The target is a biotin/lipoyl-containing protein from Actinomycetes, possibly a single domain of it.

Target sequence: MKNEVVVPELGEGVTDGFVVVWLKEVGETIDAGEGLVEVMTDKANVEVPAPSSGTLAEILVEADMRVKVGQTLAVIDSSS

Starting binder sequence: SLRRAQERARRDVEELAALVSPPMRERLLRAFETRLAEDTRQTTYNFLYAAFDMFDELLEQGVDPGEVRREMKQFARLSAAFRIARAEAAQ

Structure prediction before any mutation:
């Protein structure tokens, strides 16, 4: 089963940000709630948690690229 | 070295900045210089914001979207490489 990791709400009035750094690599095993990627906004850096346990299957947005609330950042494969 | 990486990054930013009008270019280069002087969340955000604001304007003016996309990717690699080099120097 594949789960999309999306940019969460980033704060009141904040609609976008920039990827700072990925804290995990493709192929790495991940626990739900674990920090995956840090996103920078004009107010603060936000750590995006894994929505589910599994393996990080795909990273869709590189560091320093602009992202918007709700944009898919990565795919977690929670098969079996 | 950090110095060599900074000189390379400066040249690359100046080449990308040649794509835009003089006022927009100056804003981008000033944001870049400010980030070089003090690498904080705010100075990094300001630099990235200026760069993507420039790309948005180029798209609105009808610059080829494929060309803008290539420059955006090159810019992202430059910015990431610079951040990594700075982090290594700070160890």
């Amino acid at each position: 089963m594949k789960n999309e990791v999306v940019v969460p709400e980033l704060g009141e009035g904040v609609t976008d940000g920039f990827v700072v750094v990925w804290l995990k690599e493709v192929g790495e095993t991940i626990d739900a709630g674990e920090g995956l990627v840090e996103v920078m906004t004009d107010k603060a850096n936000v750590e995006v948690p894994a929505p589910s346990s599994g393996t990080l299957a795909e990273i869709l947005v590189e560091a320093d690229m602009r992202v918007k609330v709700g944009q898919t950042l990565a795919v977690i494969d929670s098969s079996s | 070295s950090l110095r060599r990486a900074q000189e390379r990054a400066r040249r690359d930013v100046e080449e990308l900045a040649a794509l835009v009008s003089p006022p927009m270019r100056e804003r981008l280069l000033r944001a870049f210089e400010t980030r070089l002087a003090e690498d904080t969340r705010q100075t990094t955000y300001n630099f990235l914001y200026a760069a993507f604001d420039m790309f948005d304007e180029l798209l609105e003016q009808g610059v080829d979207p494929g060309e803008v996309r290539r420059e955006m990717k090159q810019f992202a690699r430059l910015s990431a490489a610079f951040r990594i080099a700075r982090a290594e120097a700070a160890q």

All structures and binding outcomes described here are computational predictions, and none comes from an assay.

## Candidate 1

The replacements in the binder are tyrosine 45 to phenylalanine and serine 79 to methionine. Tyr45 lies against target Phe18, Met40, Thr41 and Asp42, while Ser79 hydrogen-bonds to target Asp64.

The pair is computed to be unfavorable, and the starting design remains the parent. No reliable complex is modelled. Both replacements remove a hydroxyl, but only the serine's has an identified hydrogen bond, making it the likelier loss.

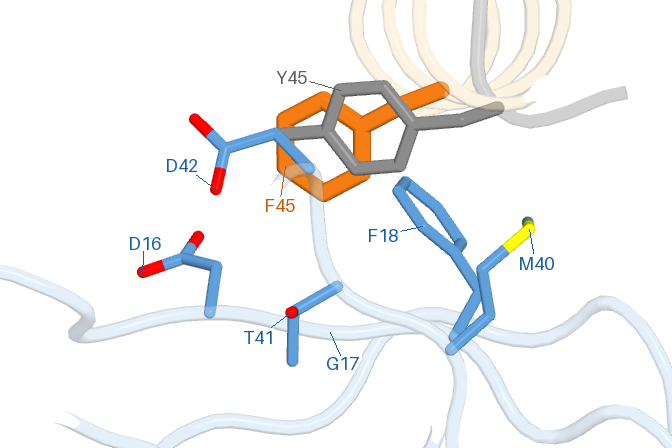
Binder tyrosine 45 to phenylalanine near target Phe18, Met40 and Asp42, with the old side chain gray, the new one orange and target residues blue. Only one of the repeated predictions is pictured each time, with dashes for its possible hydrogen bonds; the text goes by what most predictions agree on, which may be fewer bonds.

## Candidate 2

This candidate changes phenylalanine 52 to tyrosine and aspartate 56 to tyrosine, both in helix 3. Phe52 contacts target Phe18, Met65 and Arg66, and Asp56 forms a salt bridge with that arginine.

Predicted affinity falls, and the parent is kept. The binding mode becomes uncertain. A neutral tyrosine cannot reproduce the salt bridge, which may explain the result.

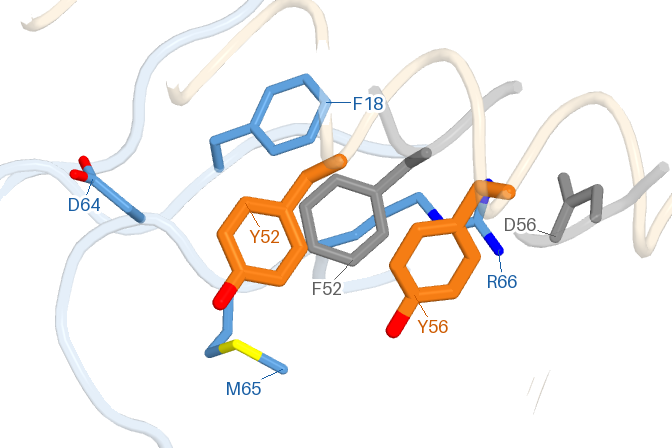
Phenylalanine 52 and aspartate 56 to tyrosine, overlaid on the parent's pose near target Phe18, Met65 and Arg66.

## Candidate 3

The replacements are arginine 41 to tyrosine, leucine 48 to isoleucine and aspartate 56 to alanine. Arg41 rests on target Met40, Lys43 and Ala44 and hydrogen-bonds to the target backbone at Thr41 and Asp42. Leu48 touches target Phe18, and Asp56 pairs with target Arg66.

The candidate is expected to be a weaker binder and is dropped. Its placement is unresolved, plausibly because it gives up both the arginine's hold on the target loop and the salt bridge.

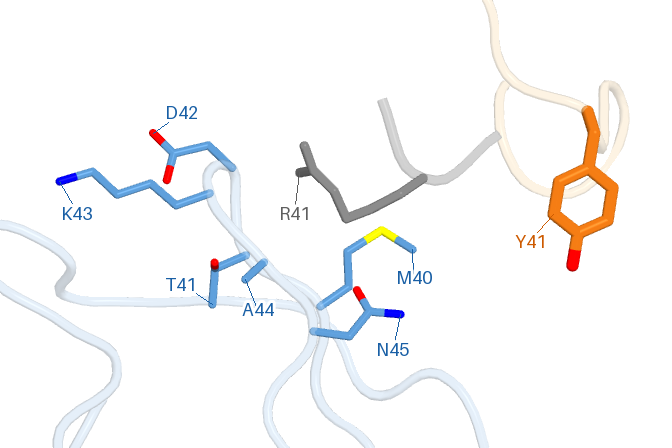
Arginine 41 to tyrosine, overlaid on the parent's pose beside target Met40 to Asn45.

## Candidate 4

Here the changes are aspartate 56 to valine, alanine 76 to valine and arginine 83 to glutamate. Ala76, in helix 4, touches target Met65. Asp56 and Arg83 form salt bridges with target Arg66 and Asp64, respectively.

The set is predicted to diminish binding and is discarded. No dependable pose emerges. Charge is a likely cause, since the ion pairs are removed and Glu83 would face an acidic target residue.

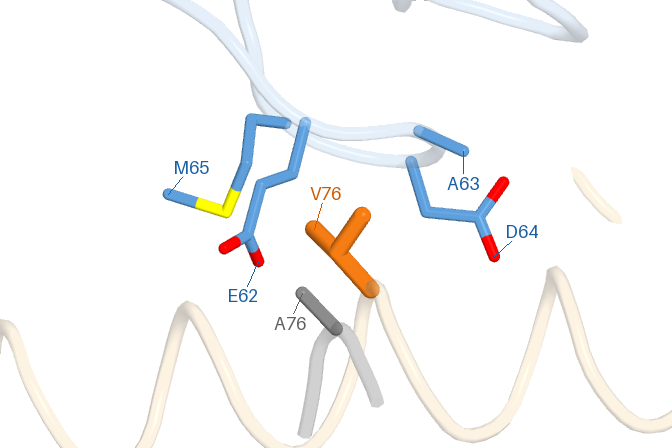
Alanine 76 to valine, overlaid on the parent's pose near target Asp64 and Met65.

## Candidate 5

This candidate combines arginine 41 to leucine, alanine 80 to serine and arginine 83 to serine. Arg41 holds the target loop at Thr41 and Asp42. Ala80, through its backbone, and Arg83, through its charge, both engage target Asp64.

These replacements are expected to reduce affinity, so the parent stands. The model cannot place the binder with confidence. Neither leucine nor serine offers an arginine's reach or charge, which probably matters at both sites.

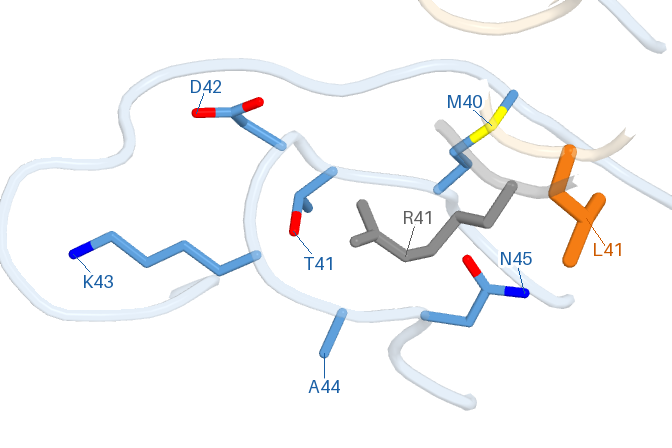
Arginine 41 to leucine beside target Met40 to Asn45.

## Candidate 6

The changes are arginine 41 to histidine, leucine 48 to serine and arginine 83 to glutamine. The original residues contact the target's Met40 to Ala44 stretch, Phe18 and Asp64, respectively.

Predicted affinity falls and the candidate is set aside. The complex is poorly defined. Histidine and glutamine can donate hydrogen bonds but may be too short and weakly charged to substitute, and serine offers target Phe18 little nonpolar surface.

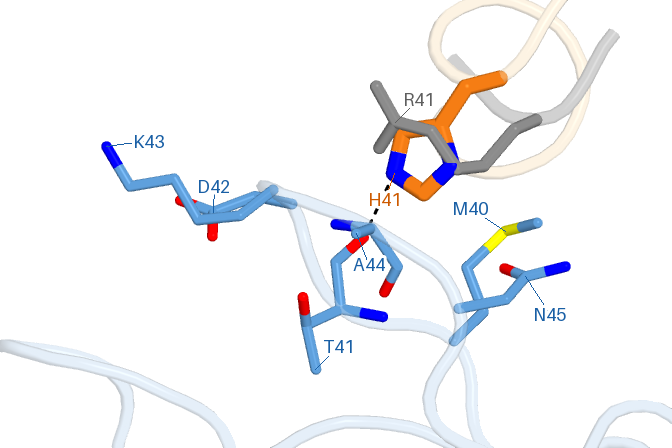
Arginine 41 to histidine beside target Met40 to Asn45.

## Candidate 7

The replacements are tyrosine 45 to histidine, phenylalanine 52 to tyrosine and methionine 54 to serine. Tyr45 contacts target Phe18 and Met40 to Asp42, and Phe52 contacts target Phe18, Met65 and Arg66. Met54 has no persistent target contact.

The candidate is expected to be a much stronger binder and becomes the parent. Both rings retain their packing, while His45 adds a hydrogen bond to the backbone of target Asp42 and Tyr52 to that of target Asp64. Binder Ala80 also settles against target Ala63 and Asp64, and Ser54 stays out of contact. Rings that both pack and hydrogen-bond plausibly account for the gain, though neither replacement is isolated. In hindsight, candidate 2 more likely suffered from losing Asp56.

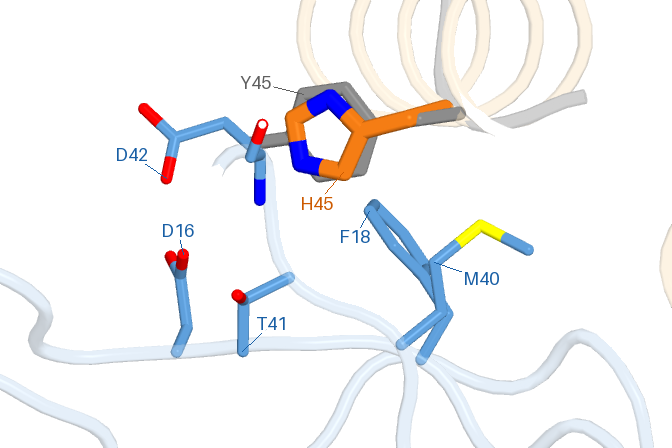
Tyrosine 45 to histidine near target Phe18, Met40, Thr41 and Asp42.

## Candidate 8

This candidate changes arginine 3 to glutamate in helix 1 and arginine 35 to histidine in helix 2. Arg3 has no regular target partner, whereas Arg35 forms a salt bridge with target Asp64 in the parent.

Predicted affinity rises, and both replacements are carried forward. Neither new residue makes a lasting target contact, but binder Arg83 now packs against target Asp64. Removing a competing arginine may let Arg83 fit better, although the contacts do not establish this.

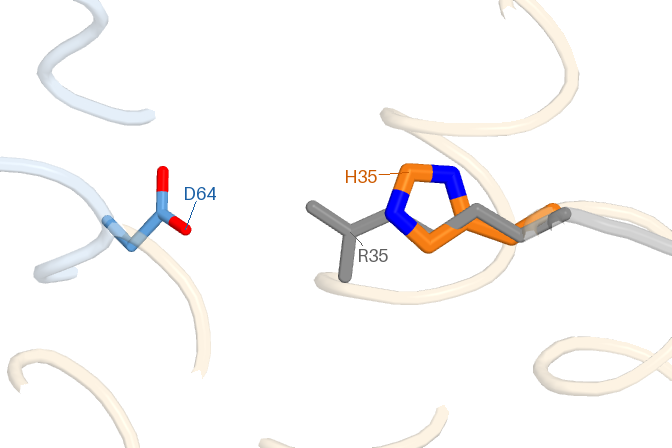
Arginine 35 to histidine near target Asp64.

## Candidate 9

The changes are threonine 44 to leucine, tyrosine 52 to tryptophan and alanine 80 to leucine. Thr44 touches target Met40, and Ala80 touches target Ala63 and Asp64. Tyr52 spans target Phe18, Met65 and Arg66 and bonds to the target Asp64 backbone.

The combination is computed to be strongly unfavorable and is not retained. No credible pose is found. Tryptophan is larger than tyrosine and lacks its hydroxyl, so it may disturb that site, but the other replacements could contribute.

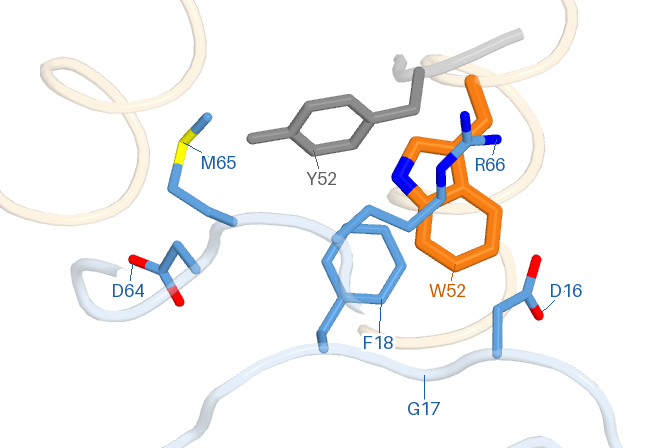
Tyrosine 52 to tryptophan near target Phe18, Asp64, Met65 and Arg66.

## Candidate 10

The replacements are tyrosine 49 to glutamate, glutamate 71 to methionine and leucine 78 to asparagine. Tyr49 hydrogen-bonds to target Asp16 and leans on target Phe18. The other two have no consistent target contact.

Together they are predicted to boost binding, giving a new parent. Glu49 only grazes target Phe18, and Met71 and Asn78 remain out of contact. The interface does not explain the gain, but Tyr49 appears dispensable.

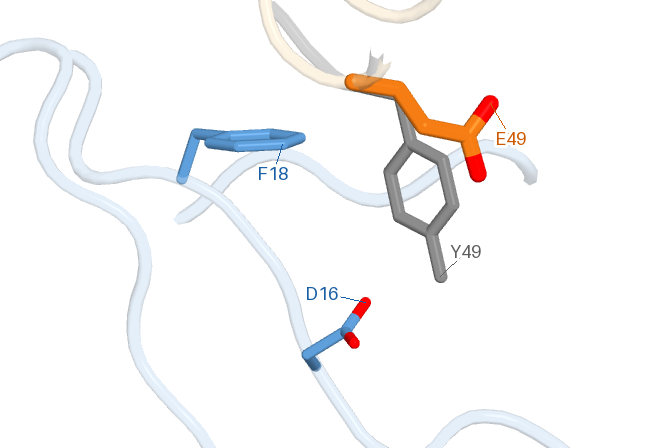
Tyrosine 49 to glutamate near target Asp16 and Phe18.

## Candidate 11

This candidate carries tyrosine 52 to glutamate, alanine 76 to phenylalanine and alanine 80 to valine. Tyr52 covers target Phe18 and Asp64 to Arg66, while the alanines lie along target Ala63 to Met65.

Predicted affinity falls sharply, and the parent is unchanged. The binder has no well-defined position. Glutamate removes the ring and brings negative charge near target Asp64, and Phe76 may crowd a close approach.

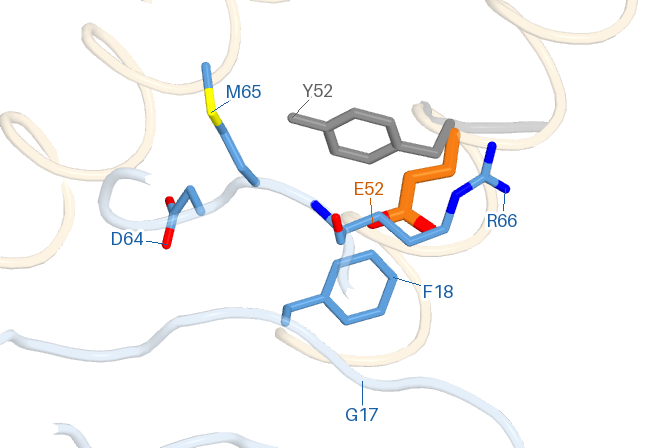
Tyrosine 52 to glutamate, overlaid on the parent's pose near target Phe18 and Asp64 to Arg66.

## Candidate 12

The changes are arginine 41 to tryptophan, lysine 73 to tryptophan and arginine 83 to histidine. Arg41 bonds to the target backbone from Thr41 to Lys43, and Lys73 touches target Met65. Arg83 pairs with target Asp64 and bonds to the target Val20 backbone.

The set is expected to reduce affinity greatly and is dropped. Trp41 contacts only target Met40, and His83 makes just a hydrogen bond to target Asp64. Trp73 reaches target Glu62 as well as Met65, but this apparently cannot offset the lost polar interactions.

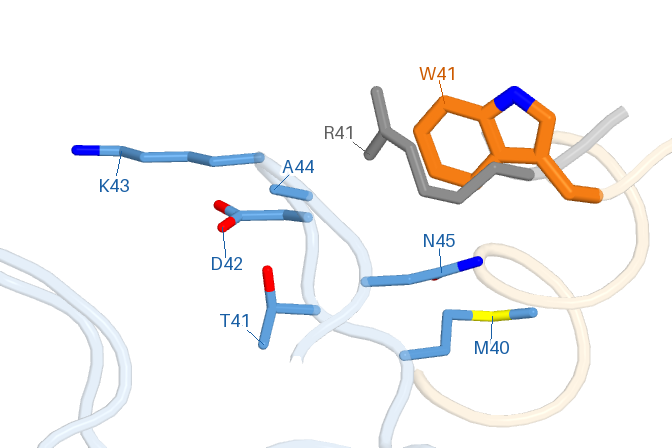
Arginine 41 to tryptophan beside target Met40 to Asn45.

## Candidate 13

The replacements are glutamine 61 to methionine and serine 79 to methionine. Gln61 makes no sustained target contact, and Ser79 hydrogen-bonds to target Asp64.

This candidate is expected to be a far weaker binder and is discarded. As in candidate 1, which shares Met79, the pose is unresolved. This suggests that a small hydroxyl suits the target carboxylate better than a long nonpolar chain.

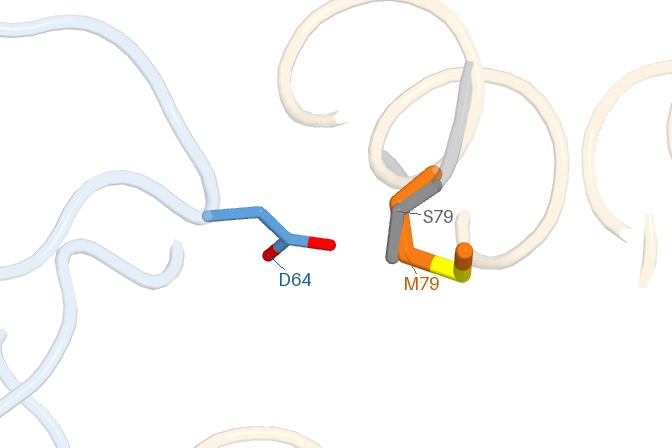
Serine 79 to methionine, overlaid on the parent's pose near target Asp64.

## Candidate 14

This candidate combines glutamine 6 to glycine, histidine 45 to tyrosine and alanine 80 to phenylalanine. Gln6 has no stable target partner. His45 packs on target Phe18 and Met40 to Asp42, bonding to the Asp42 backbone, and Ala80 meets target Ala63 and Asp64.

Predicted affinity is essentially unchanged, so the parent stays. Tyr45 keeps the packing without the hydrogen bond, while Phe80 additionally reaches target Val21. Binder Gln42, Glu49 and Asp53 gain contacts with target Asp42, Phe18 and Arg66, respectively, as binder Arg41 and Arg83 lose some of theirs. Gains and losses seem to cancel, and position 80 can evidently hold a large ring.

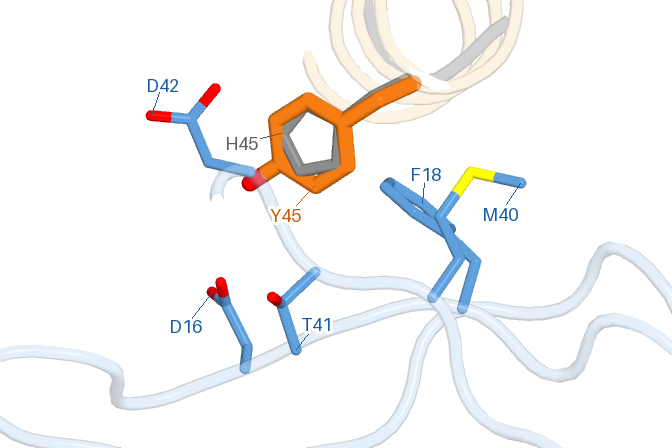
Histidine 45 to tyrosine near target Phe18, Met40, Thr41 and Asp42.

## Candidate 15

The changes are glutamate 49 to arginine and aspartate 56 to glutamine. Glu49 brushes target Phe18, and Asp56 pairs with target Arg66.

The pair is predicted to diminish binding markedly and is not kept. No reliable complex forms in the model, as with every other replacement of Asp56. Losing negative charge opposite target Arg66 is the probable cause, perhaps compounded by the added arginine.

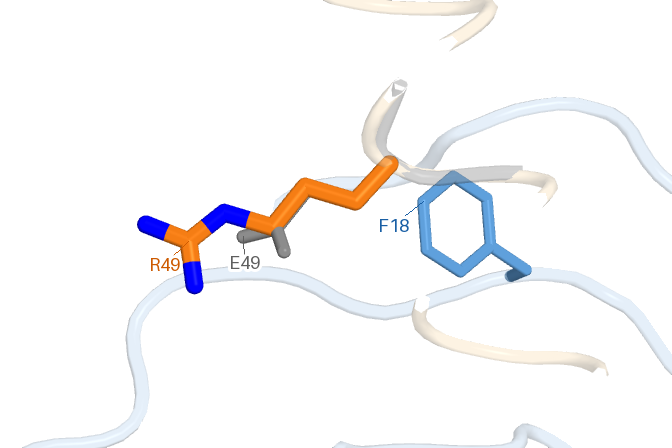
Glutamate 49 to arginine, overlaid on the parent's pose near target Phe18.

## Candidate 16

The replacements are arginine 41 to aspartate, threonine 44 to leucine and histidine 45 to glutamate. All three original residues touch target Met40, and Arg41 and His45 also bond to the backbone of the adjoining target loop.

They are computed to be highly unfavorable, leaving the parent in place. Asp41 scarcely reaches target Met40 and Asn45, while Leu44 still packs on target Met40. Glu45 touches target Met40 and Asp42 but loses Phe18, and binder Tyr52 no longer packs on target Asp64. The backbone hydrogen bonds at positions 41 and 45 vanish, probably because carboxylates cannot donate them and are repelled by target Asp42.

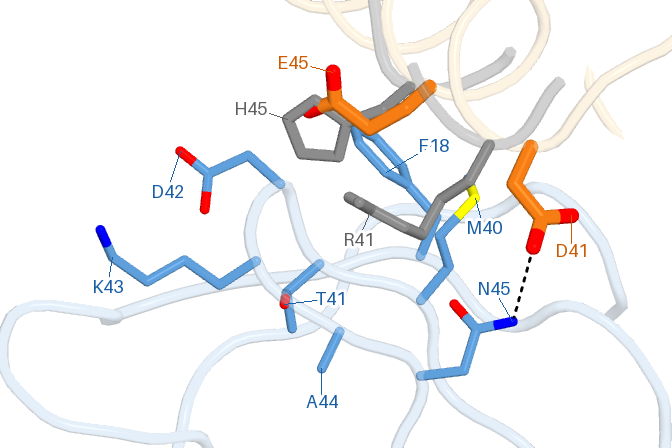
Histidine 45 to glutamate and arginine 41 to aspartate near target Phe18 and Met40 to Asn45.

## Overall best and design guidance

Candidate 10, which accumulates the replacements of candidates 7, 8 and 10, is the best design. Its interface is modelled with confidence, and it is predicted to bind far more strongly than the starting design.

Final sequence: SLERAQERARRDVEELAALVSPPMRERLLRAFETHLAEDTRQTTHNFLEAAYDSFDELLEQGVDPGEVRRMMKQFARNSAAFRIARAEAAQ

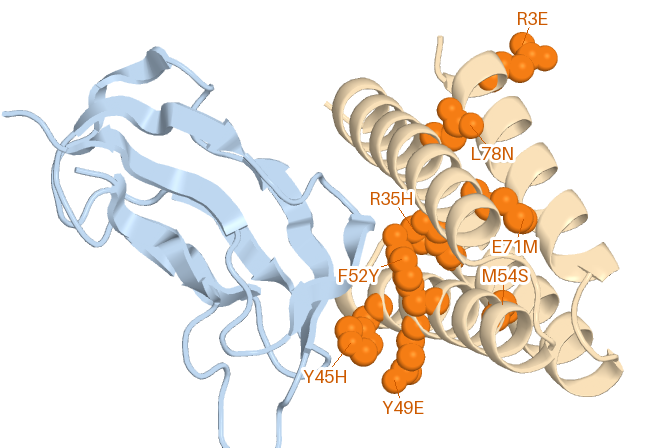
The final complex, with the target pale blue, the binder pale orange and side chains that differ from the start as orange spheres.

The predictions favor a nonpolar contact patch secured by polar interactions from helices 3 and 4, although no replacement is tested alone. Binder Thr44, Leu48, Lys73 and Ala76 pack against target Met40, Phe18 and Met65. Positions 45 and 52 are best served by rings that also hydrogen-bond to the target backbone, histidine and tyrosine respectively, with tyrosine tolerated at 45 in one combination. Arginine is favored at 41 for the target loop from Thr41 to Lys43, and aspartate at 56 for target Arg66. Target Asp64 calls for a small hydroxyl at 79, the backbone at 80 and arginine at 83.

The predictions argue against replacing Arg41, Asp56 or Arg83, placing methionine at 79, or putting acidic side chains at 41, 45, 52 or 83. Extra hydrophobic bulk brings no predicted advantage at the interface where it displaces these polar partners.